Mutations in a minibinder against a Marinicauda NUDIX protein

The target was a NUDIX domain-containing protein from Marinicauda.

Target sequence: MTLGVRVLATDSEGRICLVRHSYIDGWHLPGGGVERDEDVSLSAEREVAEEAGLSPEPGSLTLAGVYRNPTFRGDHIVLFYLHSWVTCAAKEDGEITDRIWADPGRLPQDTSPATRRRIDEYRSAGNPARDW

Starting minibinder: LSDEERFERAKRVMLELYLQQLGEEDRDYYRVMVQGIFETPEARRFYDNLVRLGIERMSREELGRKFRRFVMRYMHMASEDSDALRKRRLEEAQ

All structures here were predicted by computer, and each mutation's effect was calculated from the modelled interface rather than measured.

The first mutant combined E80L and R88H in binder helix 5 and was expected to leave affinity about the same. E80 had hydrogen-bonded to target H28, S112 and W132. Leucine's side chain cannot make such bonds and rested against target T71 instead, while the backbone of binder H76 gained a bond to target W132, perhaps in compensation. Position 88 had no steady contact either way.

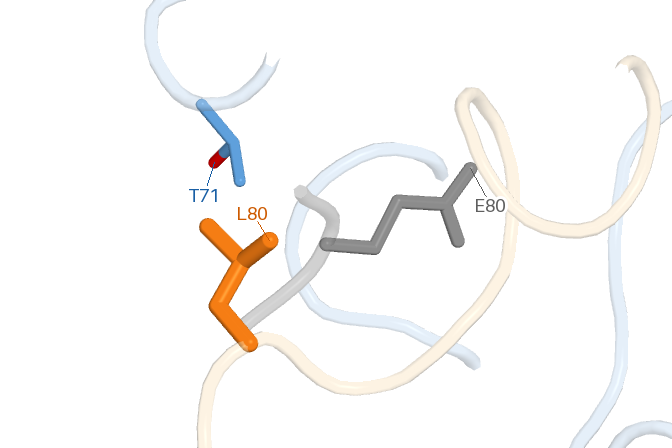
E80L near target T71, with the old binder laid onto the new pose, the old side chain in gray, the new one in orange and the target residue in blue. The close-ups each come from a single predicted structure, whose polar contacts are dashed; the text goes by what most predictions agree on, which may be fewer bonds.

E80F with R88S also made little difference to predicted affinity. Phenylalanine exchanged the glutamate's hydrogen bonds for packing against target S112 and P113, and position 88 again made no lasting contact. Those bonds appeared replaceable, and the starting design remained the current lead.

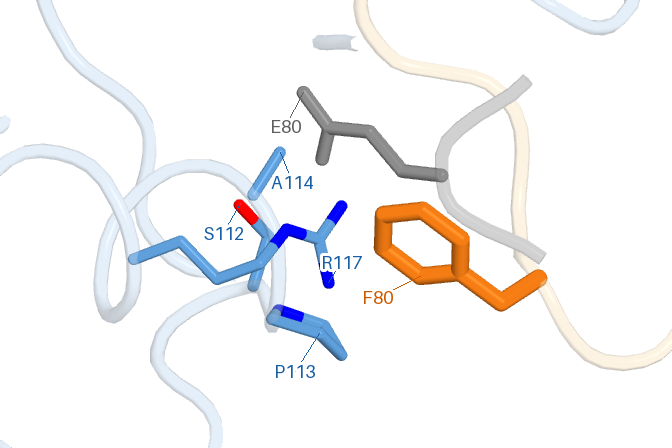
E80F near target S112, P113, A114 and R117, with the old binder overlaid on the new pose.

R73N, in binder helix 4, was expected to enhance affinity and became the current lead. The arginine had touched target H21, hydrogen-bonded to target Y23 and formed salt bridges with target E47, E51 and E95. Asparagine hydrogen-bonded to target R6, Y23 and E95, while binder R69 picked up a bridge to target E51. A smaller, neutral side chain may have suited this site because it could partner the target's positive R6 while leaving the acidic residues to a neighbour.

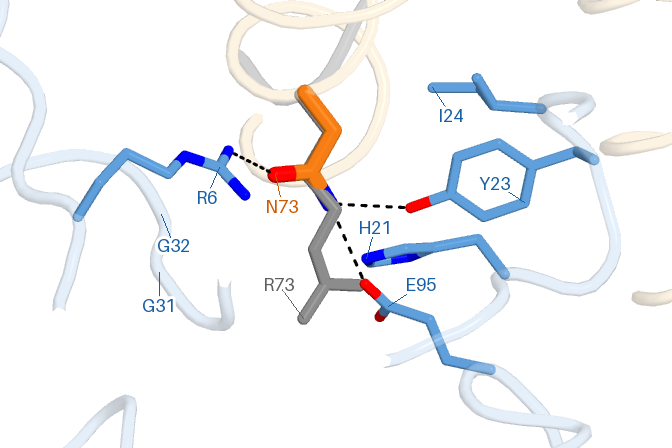
R73N among target R6, H21, Y23 and E95.

Changing the same position again, with N73H, left expected affinity level with the current lead. Histidine kept a hydrogen bond to target R6, added one to target H21 and lay against target Y23, but lacked asparagine's other bonds. Both residues are polar and mostly uncharged, consistent with a preference for a neutral partner for target R6. Asparagine stayed.

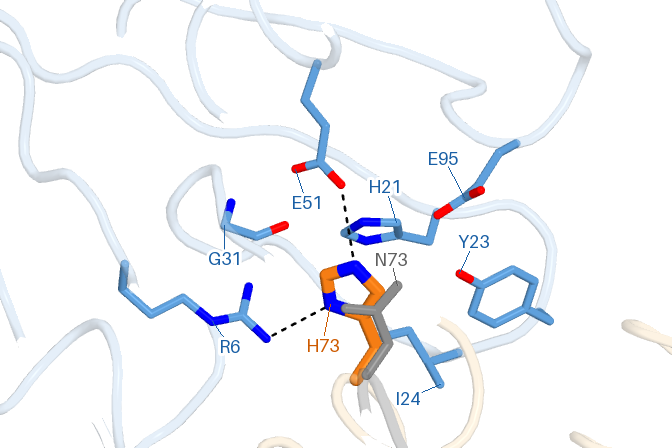
N73H among target R6, H21, Y23, E51 and E95.

Y74H in helix 4 and E92R in helix 5 together brought no appreciable change in predicted affinity and were not kept. Y74 had leaned on target F72, whereas histidine only grazed target I24. Position 92 had no steady contact with either charge. Binder R68 gained a salt bridge to target E35, which may have helped offset the lost aromatic packing.

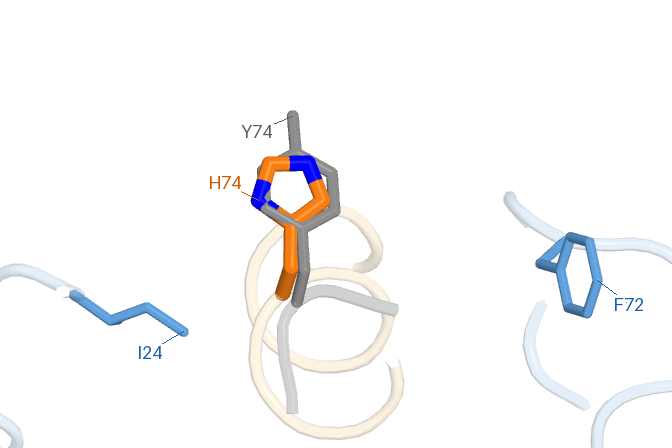
Y74H with target I24 and F72.

A mutant carrying F46M in helix 3 and R89L in helix 5 was expected to bind about as tightly as the current lead, and was set aside. Methionine, also large and hydrophobic, preserved phenylalanine's contact with target Y23. L89 reached target F72, where arginine had made no steady contact, but the added packing brought no net benefit in this pair.

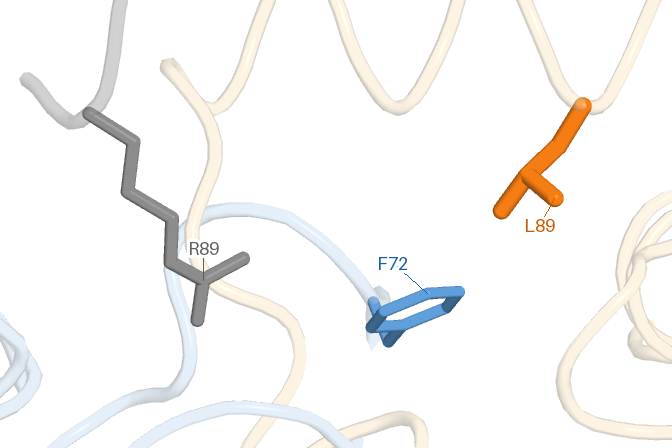
R89L near target F72, with the old binder overlaid on the new pose.

S79H, in the loop before helix 5, and L85T, within that helix, were jointly neutral for predicted affinity. Serine had touched target F72, while histidine packed against and hydrogen-bonded to target T71, apparently an even trade. T85 brushed target D25, whereas leucine had lacked a steady partner. Neither mutation was carried forward.

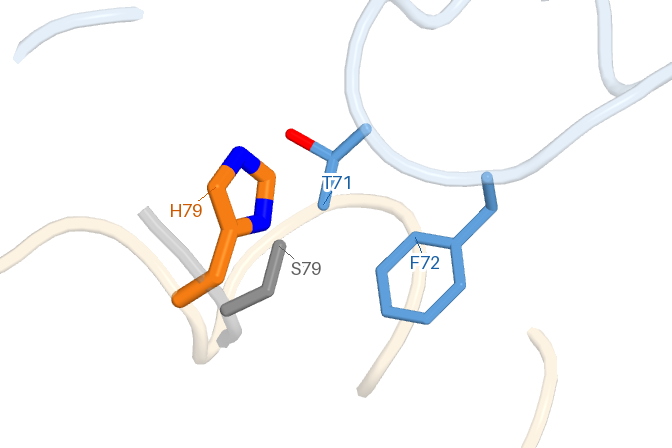
S79H with target T71 and F72.

With N49Y, in helix 3, affinity was expected to rise. Asparagine had offered a hydrogen bond to the backbone of target G94. Tyrosine spread its ring against target Y23, G94 and E95 and hydrogen-bonded to target D93, while binder H76 gained a bond to target R6. A broad ring with a polar tip probably suited these target loops by supplying packing and hydrogen bonding together. Y49 joined N73 in the current lead.

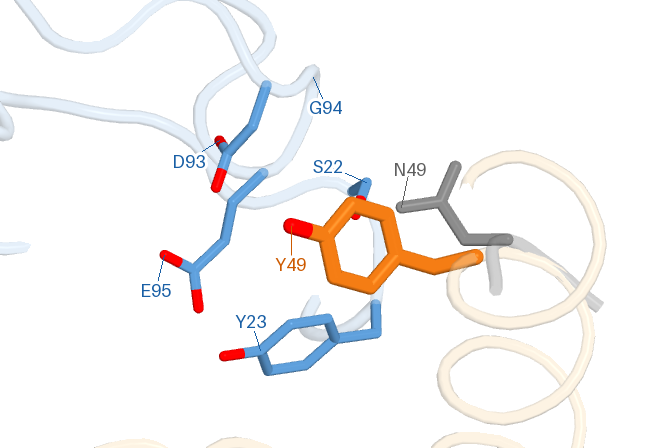
N49Y with target S22, Y23, D93, G94 and E95.

F46A and L53D, both in helix 3, were expected to reduce affinity and were rejected. Alanine still touched target Y23, though it has far less surface to offer than phenylalanine. L53 had rested on target D93, but aspartate lost that contact, and the binder's pose shifted. Thinner packing, repulsion between the aspartates, or both could have been responsible.

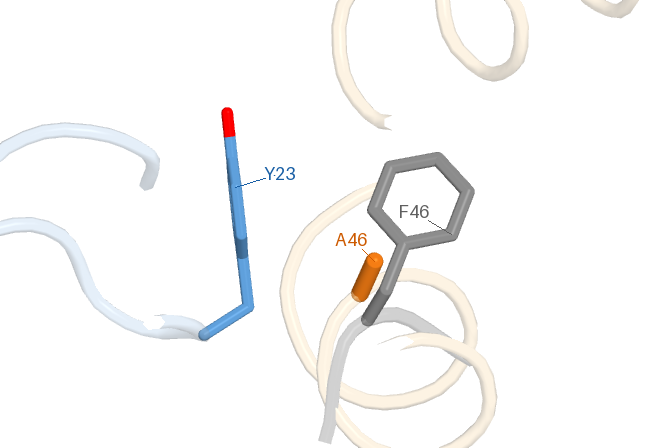
F46A beside target Y23.

Pairing Y49N with the loop mutation A78F lowered predicted affinity, so the current lead stood. Position 49 fell back to its bond with the backbone of target G94, giving up the ring's packing. Position 78 moved from a faint contact with target I24 to faint ones with target T71 and F72. Given the result for N49Y alone, losing tyrosine was the likely cause, although A78F may have contributed.

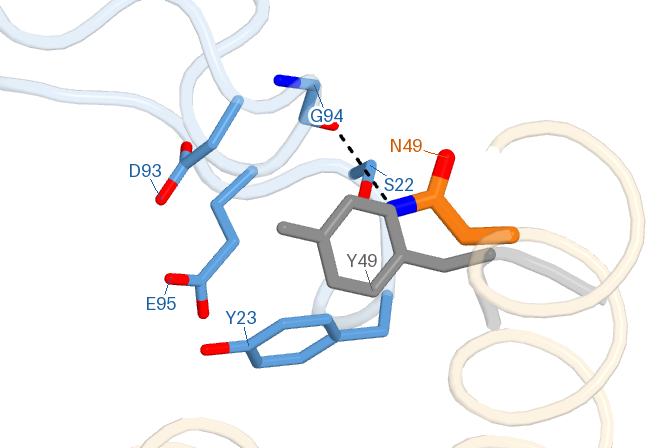
Y49N with target S22, Y23, D93, G94 and E95.

L22K, in a binder loop, and R86V, in helix 5, were together expected to enhance affinity, and both entered the current lead. Lysine lightly touched target T2, where leucine had made no steady contact. Valine lay against target F72, as arginine had. A compact hydrophobic group may have suited that ring better than a long charged one, but neither mutation was tested alone. Binder Y49 also gained a hydrogen bond to the backbone of target D93.

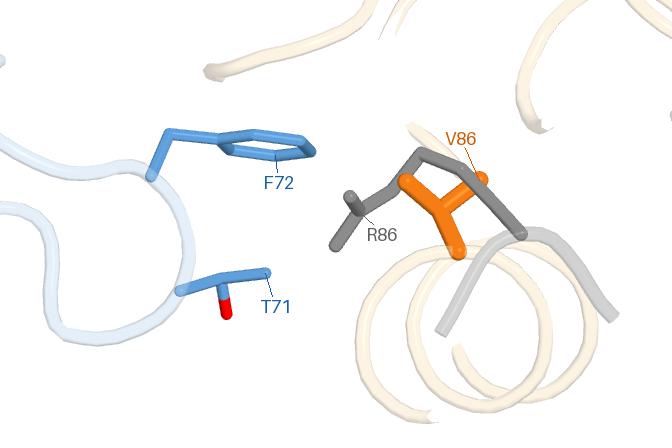
R86V with target T71 and F72.

E80A had no clear effect on expected affinity and was not adopted. In the current lead, the glutamate only skimmed target P113, and alanine made no steady contact. As with leucine and phenylalanine earlier, the side chain here seemed to matter little.

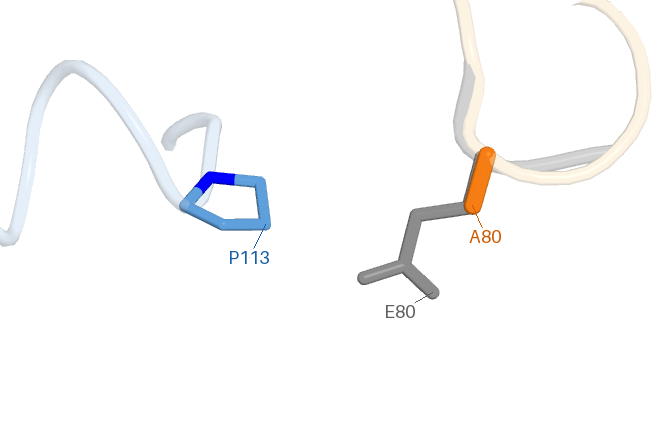
E80A near target P113.

The mutant with H76W in helix 4 and A78L in the following loop was predicted to lose affinity and was dropped. Tryptophan retained histidine's contacts with target G4, D75 and I77 and added target R6 and G32, but the backbone bond to target W132 disappeared. L78 met target T71, whereas alanine had grazed target I24. Binder Y29, R45 and Y49 all lost hydrogen bonds to the target backbone, suggesting that extra bulk at one or both sites disturbed the wider fit.

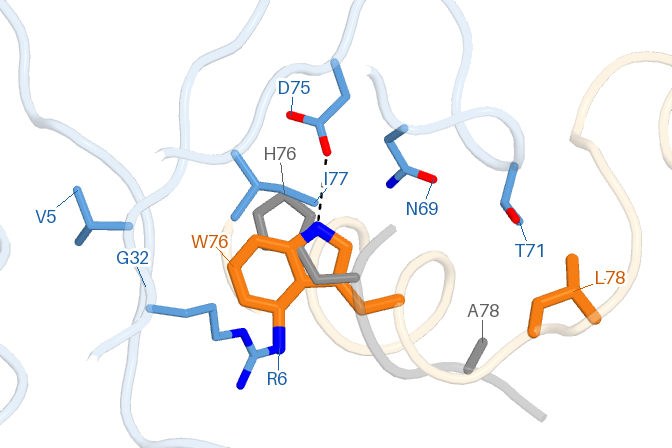
H76W and A78L among target R6, G32, T71, D75 and I77.

Y29Q, in helix 2, was expected to reduce affinity. Tyrosine had lain along target R73 and hydrogen-bonded to its backbone, while glutamine held no steady contact. Although glutamine can form hydrogen bonds, it probably lacked the reach and flat surface needed here. Y29 was retained.

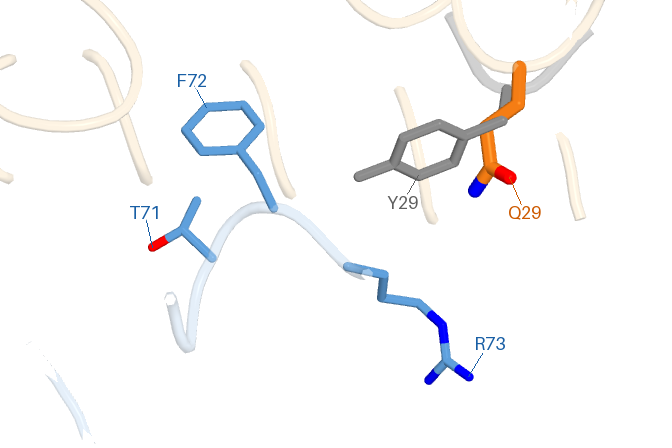
Y29Q with target T71, F72 and R73.

F70A in helix 4 with D83L in helix 5 enhanced predicted affinity, and this mutant became the current lead. Alanine maintained contact with target Y23 despite the loss of the phenyl ring. D83 had only brushed target T71 and F72, whereas leucine settled against the latter. Replacing a charge with a hydrocarbon beside an aromatic ring was a plausible source of the gain, but it could not be separated from F70A.

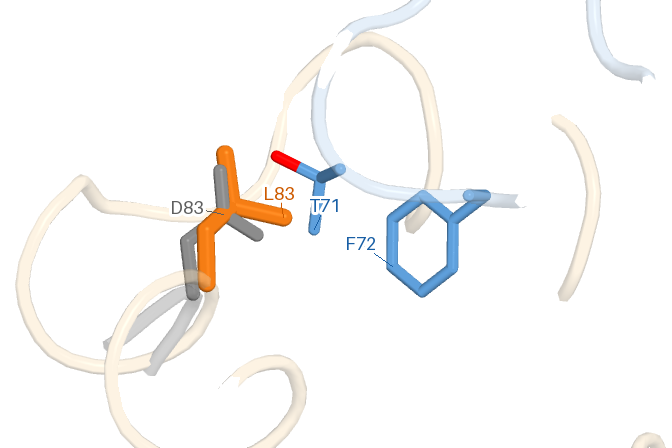
D83L with target T71 and F72.

The charge reversal R52E, in helix 3, left expected affinity essentially unchanged and was not kept. Arginine had made only a glancing contact with target S22 and glutamate made none that persisted, so there was probably little to lose.

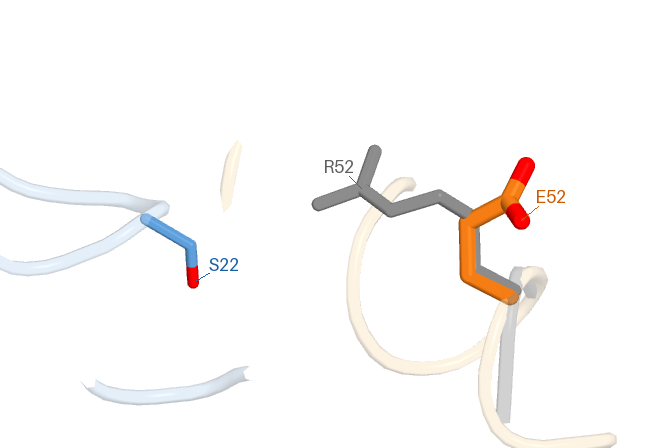
R52E near target S22.

The best design overall carried L22K, N49Y, F70A, R73N, D83L and R86V, and its predicted affinity was far better than that of the starting design, with a confidently modelled interface.

Final sequence: LSDEERFERAKRVMLELYLQQKGEEDRDYYRVMVQGIFETPEARRFYDYLVRLGIERMSREELGRKFRRAVMNYMHMASEDSLALVKRRLEEAQ

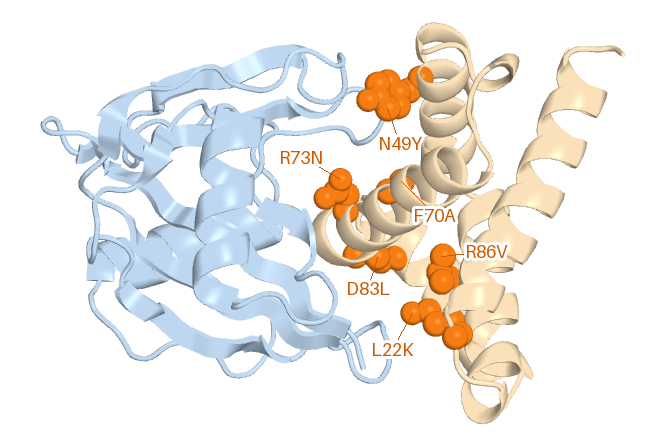
The whole final complex, with the target in pale blue, the binder in pale orange and the side chains that differ from the start as orange spheres.

Taken together, the predictions favored a binder that covered the target's Y23 and F72 and placed hydrogen-bonding groups nearby. Single mutations gave the clearest preferences: tyrosine at binder position 49 against target Y23 and the D93 to E95 loop, tyrosine at 29 against target R73, and asparagine or histidine, rather than arginine, at binder position 73 beside target R6. Paired mutations pointed less firmly to leucine at 83 and valine at 86 around target F72, alongside their respective companions A70 and K22, and to a large hydrophobic residue at 46.

The final model also placed binder M33, Y74, M75 and L90 against target F72, and binder M77 against target R6, H21, I24 and H28. Salt bridges linked binder R69 to target E47, E51 and E95, binder R45 to target D25, and binder D26 to target R73. Binder positions 52, 80, 88 and 92 tolerated the changes tried. The predictions argued against giving up the tyrosine at 29 or 49, combining alanine at 46 with aspartate at 53, or enlarging positions 76 and 78 together.